# Editing an antibody against a biotin carboxyl carrier protein

The target is the biotin carboxyl carrier protein subunit of acetyl-CoA carboxylase from an unclassified Bradyrhizobium.

Target sequence, whose residues appear without a prefix: MNKQLYARLDGLLYDVCVKAGQKVQTGEVLYVIEAAKSQLSVKAPYSGTISQVRRGAGETLSATDVVMELDAEDAAA

Starting antibody Fv, numbered sequentially along its heavy (H:) and light (L:) chains: VH: DVQLQESGPSLVKPSQTLSLTCSVTGDTSKVKAVSWIRKFPGNRLEYMGYVTQTGKTFYNPSLKSRISITRDTSKNQYYLDLNSVTTEDTATYYCANRNMEYWGQGTLVTVSA VL: DIVLTQSPATLSVTPGNSVSLSCRASQSVDSFLHWYQQKSHESPRLLIKAASKLLSGIPSRFSGSGSGTDFTLSINSVETEDFGMYFCQQYSSTNYTFGGGTKLEIK

Computed backbone of the complex, before any changes:
């Protein structure tokens, strides 16, 4: 099941820790956002495969921007 | 792959402005912002700041009155200007992408009368 | 500024032995800490990001651990190509800072 992962706050995309096609587990850090002079890690809400990475490190984000998409293996649970 | 390369003068006189260019080639989509870092004699590294492709900047407070980091996105070039240099600004200067995964080879700049 | 203190300043080791390099932060940086290697006449090379994430292409003998204020870079069975400088760097605040480095040299 495909899930869109949003920035959730305005900031700068500091790092993208995964790439398209990569399998991830729940809780794995996917990307890091710099906001208000500090860093926030965004973690995988489900296990699955990263289907698309839409943004790259260094991009300015608004809270509603989709950063990447996750094809979740266990989203129905 | 992506390559970053610093260019500019290797010798600058005190009180002048140190000006360097970072050229980004290859897979330029991997570089959305450029950081500048310098390494002093004695292996001390100092983060100088960054500029994004949209023009957002951060400058190290210790340099804020002297530093300007700019870019020309059509050329994939990023620029460092450091005003009013002294011999204490002698260092190897590096450019890198925002998360400092990709680094240029570095360029030594000596500040000497 | 967040001060990173690396110890020891110099570490002499015979190839084949294992080592641990320390980085201590003056305040918590959570897991926002990178490790770099820099050999003579080369640019820094990112080895480990986010305290423990080994970059692709870095030998598995390298590992990182720690969070908060105390961090360790470990090298199992040091090889001759591993000698050089190692730096930690925090990115918890936008004003990034580096440790003073540990020189890994042949005993």
């Amino acid at each position: 099941m495909n899930k869109q992962l949003y920035a959730r706050l305005d900031g700068l995309l500091y790092d993208v820790c995964v790439k398209a096609g990569q399998k991830v587990q729940t809780g794995e850090v996917l990307y890091v956002i710099e906001a208000a002079k500090s860093q926030l890690s965004v973690k995988a809400p489900y296990s699955g495969t990263i289907s698309q990475v839409r943004r790259g490190a260094g991009e300015t984000l608004s809270a509603t921007d989709v950063v990447m998409e996750l094809d979740a293996e266990d989203a129905a649970a | 792959d992506v390559q970053l390369q610093e260019s500019g003068p290797s010798l600058v006189k005190p009180s002048q402005t140190l000006s360097l260019t970072c050229s980004v080639t290859g897979d330029t989509s991997k570089v959305k912002a450029v950081s500048w870092i310098r390494k002093f004699p004695g292996n001390r590294l100092e983060y100088m700041g960054y500029v994004t492709q949209t023009g957002k900047t951060f400058y190290n407070p210790s340099l804020k009155s002297r530093i300007s980091i700019t870019r020309d996105t059509s050329k994939n070039q990023y620029y460092l200007d450091l005003n009013s240099v002294t011999t204490e600004d002698t260092a190897t200067y590096y450019c890198a992408n925002r998360n400092m995964e990709y680094w240029g080879q570095g360029t030594l700049v000596t500040v000497s009368a | 500024d967040i001060v990173l203190t690396q110890s020891p300043a110099t570490l002499s080791v015979t190839p084949g032995n294992s080592v641990s390099l320390s980085c201590r932060a003056s305040q918590s940086v959570d897991s926002f800490l990178h490790w770099y290697q820099q050999k003579s006449h080369e640019s820094p090379r990112l080895l480990i990001k986010a305290a423990s994430k080994l970059l692709s292409g870095i030998p598995s003998r390298f590992s990182g651990s720690g969070s908060g204020t105390d961090f360790t870079l470990s090298i199992n069975s040091v090889e001759t190509e591993d000698f050089g400088m190692y730096f930690c760097q925090q990115y918890s605040s936008t004003n990034y800072t580096f440790g003073g480095g540990t020189k890994l040299e042949i005993k």

No experiment stands behind the structures or binding outcomes described here; all are computed predictions.

1. Does H:N99R help or hurt binding to the target? Neither, according to the prediction. In CDR-H3, H:N99 rests against target Y14 and D15 and hydrogen-bonds to D15. Arginine keeps that packing and turns the hydrogen bond into a salt bridge. Meanwhile, H:K32 loses contact with A57 and E59, and H:Y50 with L12, which may cancel any benefit. The starting antibody remains the parent sequence, the one on which the next edit is made.

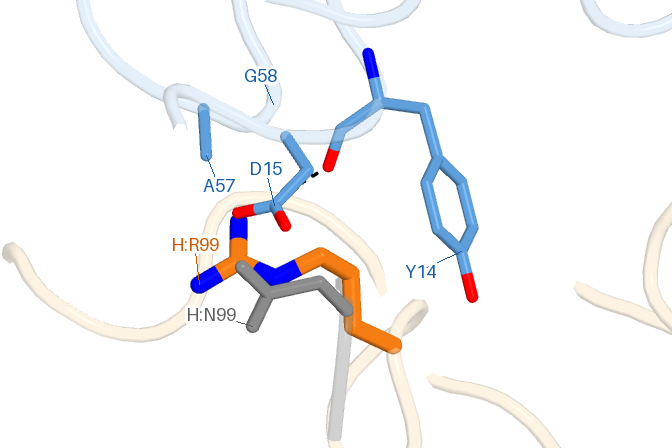
H:N99R near target Y14 and D15, with the old side chain in gray, the new one in orange and target residues in blue. In every panel, a dashed line is a polar contact in that particular model; some don't hold up in repeat predictions, and the text doesn't count them.

2. What does L:F32L do to complex formation? It is predicted to leave it essentially unaffected. The CDR-L1 phenylalanine lies against target V32 and Q39, whereas leucine reaches only V32. A smaller hydrophobic side chain seems adequate here, but it brings no advantage and is not kept.

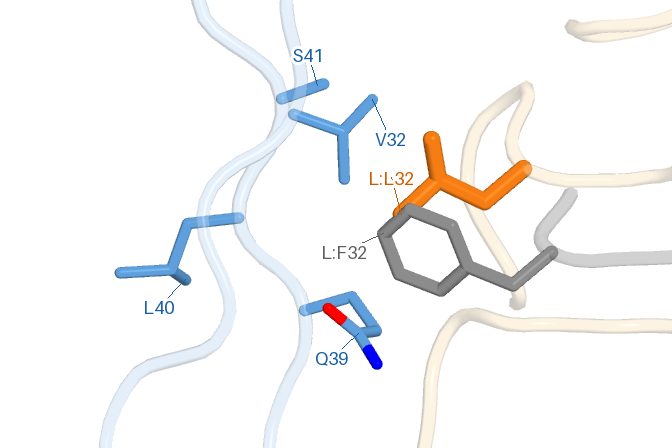
L:F32L with target V32, Q39, L40 and S41.

3. Is L:T94S harmful or helpful to the complex? It is modelled as roughly neutral. Serine preserves this CDR-L3 residue's hydrogen bond to E34 and its backbone pairing with K37. The packing against E34 disappears along with threonine's methyl group, apparently at little cost. The parent sequence stays as it is.

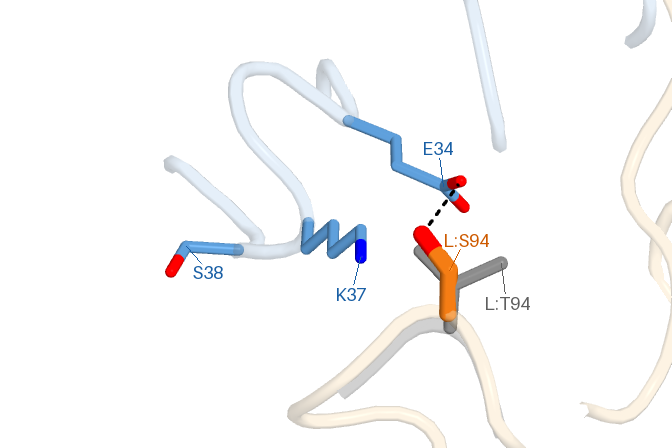
L:T94S with target E34, K37 and S38.

4. Can the L:S92N design out-bind the parent sequence? No, it is predicted to fall short. L:S92, in CDR-L3, only grazes K37, S38 and Q39. With asparagine there, the complex cannot be modelled reliably, so there are no new contacts to explain the loss. The edit is dropped.

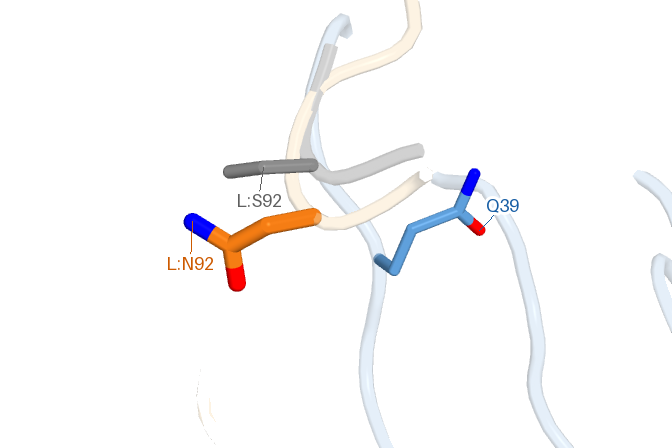
L:S92N with target Q39.

5. What is the net effect of H:R98L on binding? A large predicted gain. The CDR-H3 arginine lies against L12, Y14 and G58 and forms a salt bridge with E34. Leucine gives up the bridge but keeps the packing, and H:A33 now meets G58 too. This largely nonpolar patch may suit leucine because burying arginine's charge costs more than the salt bridge repays. This design becomes the parent sequence.

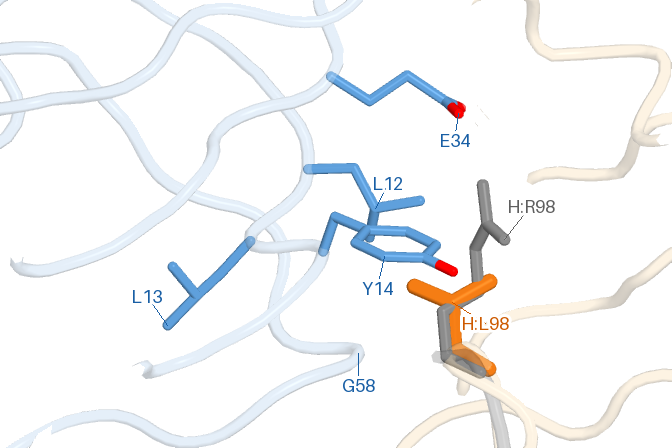
H:R98L with target L12, Y14, E34 and G58.

6. How does H:Y50F + H:L98A + L:S92G affect complex formation? Complex formation is predicted to be strongly disfavoured. In CDR-H2, H:F50 still touches L12 but lacks the hydroxyl that bonded to E34. H:A98 loses leucine's packing and only skims Y14, A57 and G58, while L:G92 stays as peripheral as serine was. Elsewhere, H:T52 leaves L12 and L:T94 loses some of its contact with K37. The missing hydroxyl and the lost bulk are both plausible causes, but this design cannot separate the edits. None is kept.

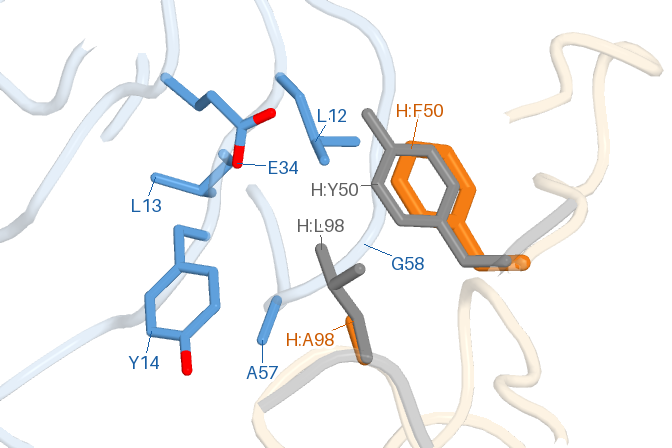
H:L98A and H:Y50F with target L12, Y14, E34, A57 and G58.

7. Is the L:S92K design a tighter or looser binder than the parent sequence? Tighter, in the prediction. Where serine hardly engaged the target, L:K92 forms a backbone-to-backbone hydrogen bond with Q39, on a target strand. H:K56 gains a salt bridge to E34 and L:F32 reaches L40. In exchange, H:A33 and L:Y91 stop packing against G58 and Q39 respectively, and L:Y96 loses its bond to E34. Since lysine's new bond uses its backbone, the side chain may act indirectly, by changing how CDR-L3 sits. The edit joins H:R98L in the parent sequence.

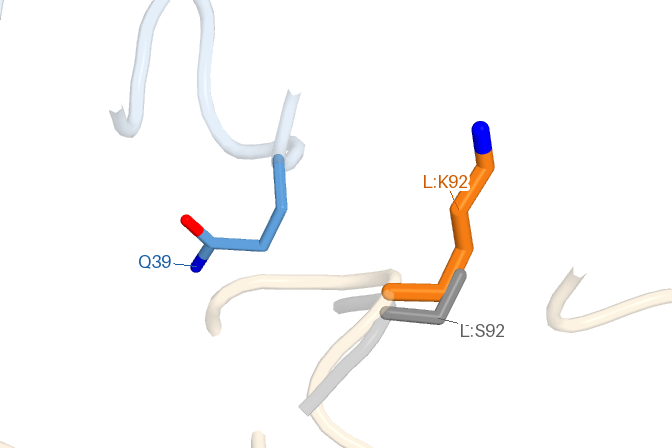
L:S92K with target Q39.

8. Does H:Y50N help or hurt binding? It is predicted to hurt. The tyrosine lies across L12 and E34 and hydrogen-bonds to E34. Asparagine can also donate hydrogen bonds, but it is probably too short to reach, and it makes no lasting target contact. H:K56 and L:T94 lose their bonds to E34, and L:K92 its backbone bond to Q39. Restored contacts from L:Y91 to Q39 and L:Y96 to E34 evidently do not compensate. Tyrosine stays.

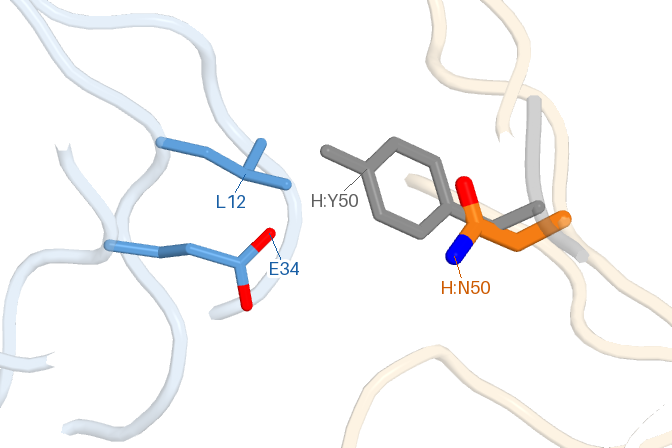
H:Y50N with target L12 and E34.

9. What happens to complex formation with H:T54M? It is expected to stay about the same. This CDR-H2 threonine only brushes T60, and the longer methionine finds no stable partner. H:K56 trades its salt bridge with E34 for packing against L12, which suggests that the bridge is dispensable. The parent sequence is unchanged.

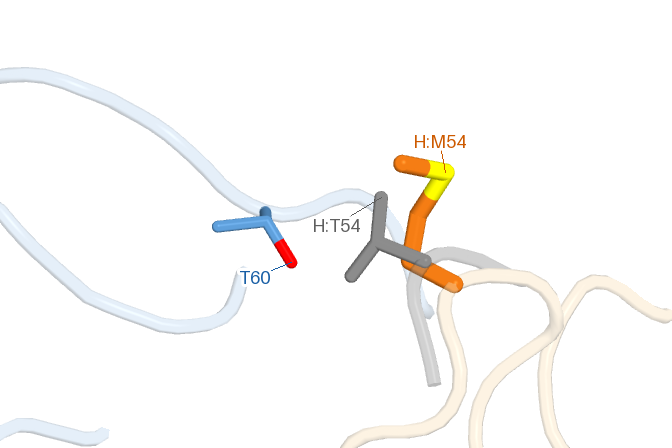
H:T54M with target T60.

10. Is H:T54I + H:L98T + L:F32W harmful or helpful to the complex? Very harmful, as modelled. H:I54 now packs against T60. H:T98 keeps Y14 and G58 but exchanges L12 for A57, and L:W32 keeps V32 and Q39 but exchanges L40 for S41. H:T52 also comes off L12, and the H:K56 salt bridge breaks. As in design 6, a small residue at H:98 accompanies poorer coverage of L12 and a large loss, although neither design isolates that edit. All three edits are discarded.

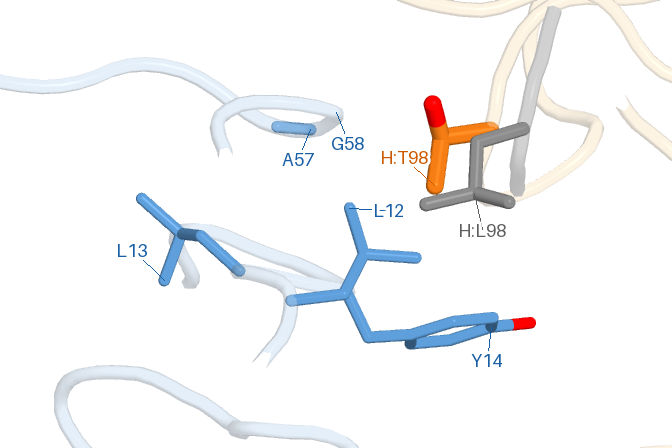
H:L98T with target L12, Y14, A57 and G58.

11. Can the L:K92T design out-bind the parent sequence? No, its predicted binding is weaker. Threonine retains the backbone bond to Q39, so that bond alone seems insufficient to explain lysine's advantage. L:F32 leaves L40, and E34 loses its bridge to H:K56 while regaining its bond to L:Y96. These shifts do not clearly account for the result. Lysine is retained.

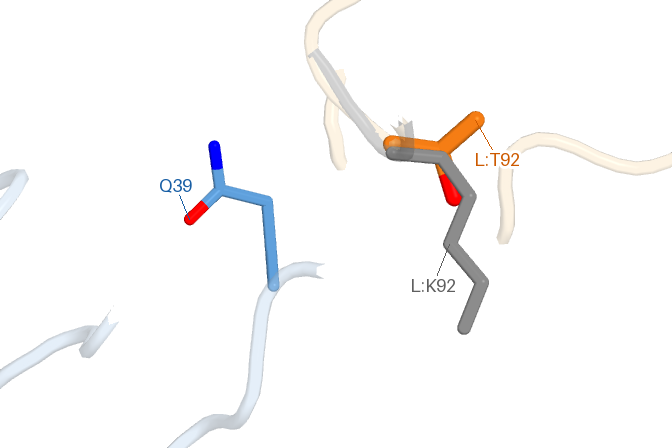
L:K92T with target Q39.

12. What is the net effect of H:T54S + L:S93N + L:Y96F on binding? No net effect is predicted. H:S54 stays at the fringe near T60, and L:N93 in CDR-L3 remains marginal near K37, S38 and Q39. Further along that loop, L:F96 rests against Y14 just as tyrosine did. The tyrosine's hydroxyl has no target bond in the parent sequence, which may be why it can be spared. The H:K56 salt bridge is lost again, with no evident penalty. These edits are not carried forward.

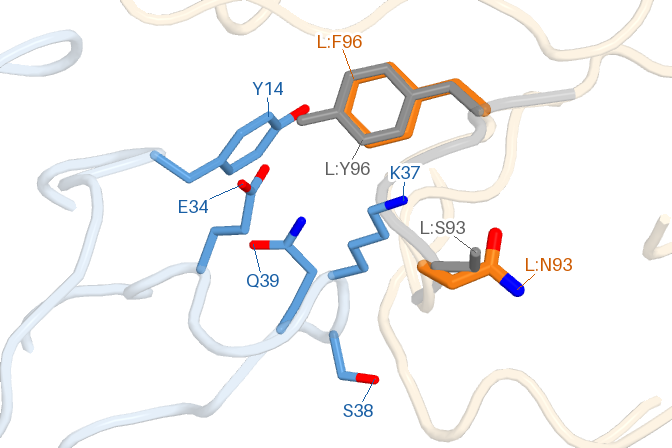
L:Y96F and L:S93N with target Y14, E34, K37, S38 and Q39.

13. Does L:F32N make a tighter or looser binder? A looser one, by prediction. Asparagine replaces the ring's packing against V32, Q39 and L40 with hydrogen bonds to S41 and the Q39 backbone. Elsewhere, H:N99 packs against D15, and L:K53 touches C17 and forms a salt bridge with E28. The new polar bonds have to compete with water and may not repay the lost nonpolar contact. The parent sequence keeps phenylalanine.

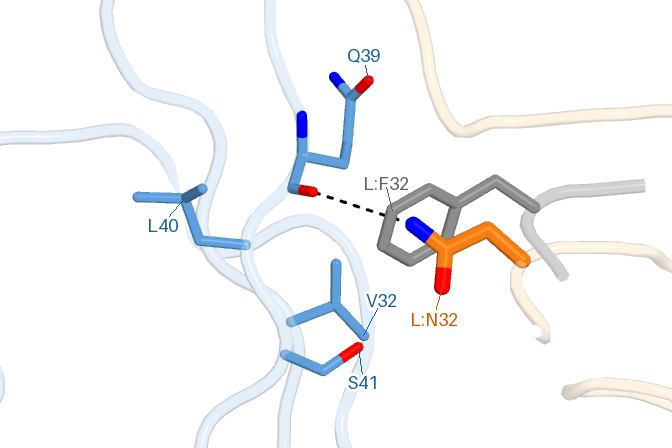
L:F32N with target V32, Q39, L40 and S41.

14. Does L:T94A help or hurt binding? The prediction is that it hurts. Alanine keeps the backbone pairing and packing with K37, but loses threonine's packing against E34 and its side-chain hydrogen bonds to E34 and the K37 backbone. E34 also loses contacts with H:Y50 and H:K56, and L:H34 loses its bond to Y14, despite added packing at A57, G58 and Q39. Since serine was tolerated in an earlier parent sequence, the hydroxyl looks like the important feature. The edit is set aside.

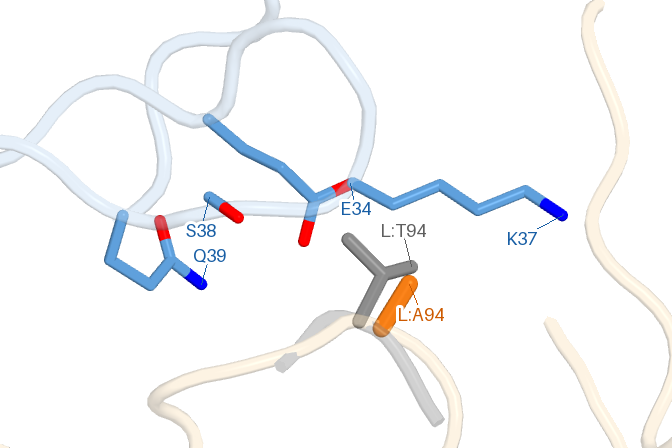
L:T94A with target E34, K37, S38 and Q39.

15. How does complex formation respond to H:Y50D? It is predicted to be strongly disfavoured. Aspartate holds none of tyrosine's contacts with L12 and E34, and the antibody shifts on the target. H:K56 loses its bridge to E34, L:F32 its contact with L40 and L:K92 its backbone bond to Q39. The loss is larger than with the similarly sized asparagine, plausibly because aspartate also repels E34. The parent sequence stands.

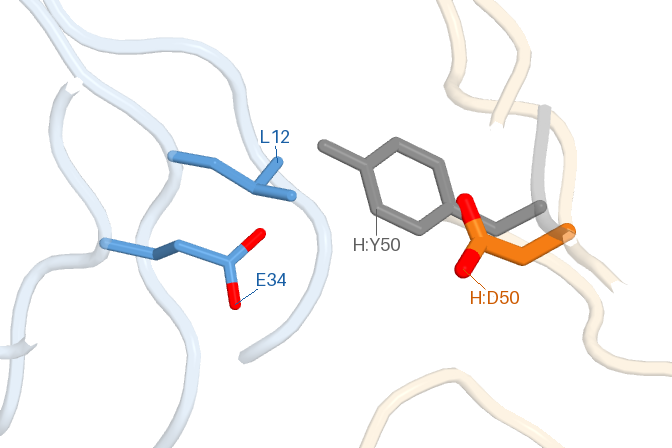
H:Y50D with target L12 and E34.

16. Is H:L98Y + L:F32K + L:S93Y harmful or helpful to the complex? Helpful, according to the prediction. H:Y98 covers L12, Y14 and G58 as leucine did and adds a hydrogen bond to E34, reaching arginine's old partner without carrying a charge. L:K32 gives up V32 and L40 and bonds to S41 but, unlike asparagine, still packs against Q39. L:Y93 bonds to Q39 through its own backbone, where serine only grazed K37. H:N99 gains a bond to the Y14 backbone, and L:T94 and L:Y96 both engage Q39, while the H:K56 salt bridge goes. No single edit can take the credit, and all three are carried forward.

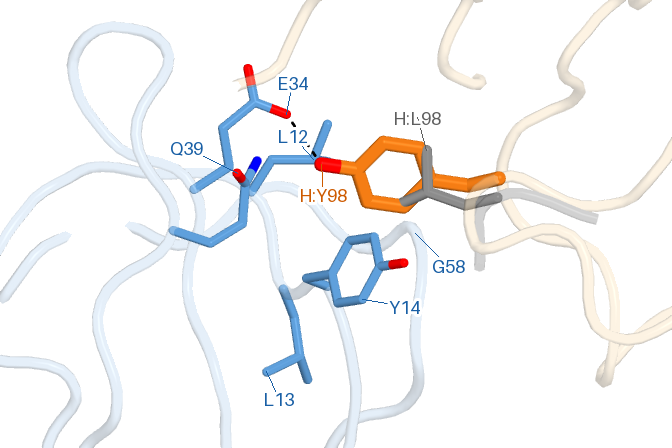
H:L98Y with target L12, Y14, E34, Q39 and G58.

Design 16 is the best overall and is predicted to bind far better than the starting antibody, with a confidently modelled interface. It differs from the start by H:R98Y + L:F32K + L:S92K + L:S93Y.

Final sequence: VH: DVQLQESGPSLVKPSQTLSLTCSVTGDTSKVKAVSWIRKFPGNRLEYMGYVTQTGKTFYNPSLKSRISITRDTSKNQYYLDLNSVTTEDTATYYCANYNMEYWGQGTLVTVSA VL: DIVLTQSPATLSVTPGNSVSLSCRASQSVDSKLHWYQQKSHESPRLLIKAASKLLSGIPSRFSGSGSGTDFTLSINSVETEDFGMYFCQQYKYTNYTFGGGTKLEIK

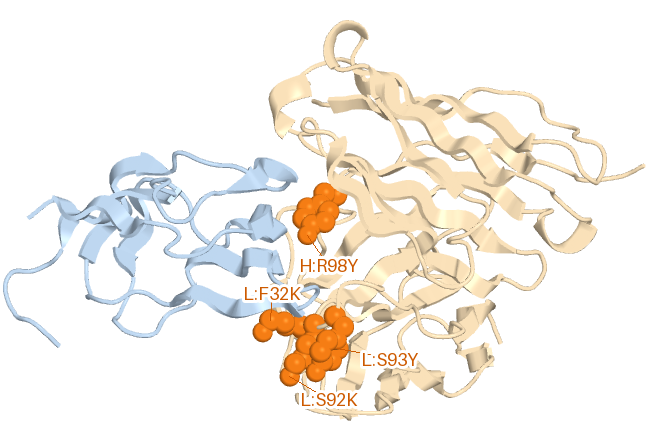
The whole final complex, with the target in pale blue, the antibody in pale orange and the side chains that differ from the start as orange spheres.

So what does this target want from a binder? The predictions favour sizeable, uncharged side chains over the patch formed by L12, Y14 and G58. At H:98, replacing arginine with leucine gives the largest single-edit gain, and tyrosine is part of the best design. Beside this patch, E34 appears to suit neutral hydrogen-bond donors that can reach it: tyrosine at H:50, which also covers L12, and threonine or serine at L:94.

Along K37 to S41, the predictions favour backbone hydrogen bonds from CDR-L3, with lysine the preferred residue tried at L:92. L:32 seems to need a side chain that keeps some packing against V32 or Q39. L:Y91, L:Y96, L:H34 and H:N99 complete the contacts around Y14, L:K49 pairs with D15, and H:K32 covers A57 to E59, though most of these positions are untested. H:54 shows little sign of mattering.

The predictions argue against short polar residues at H:50, especially an acid, and against asparagine at L:32, asparagine or threonine at L:92, and removing the hydroxyl at L:94. Small residues at H:98 are suspect too, although they appear only alongside other edits. They also give no reason to sacrifice packing for an extra salt bridge or hydrogen bond.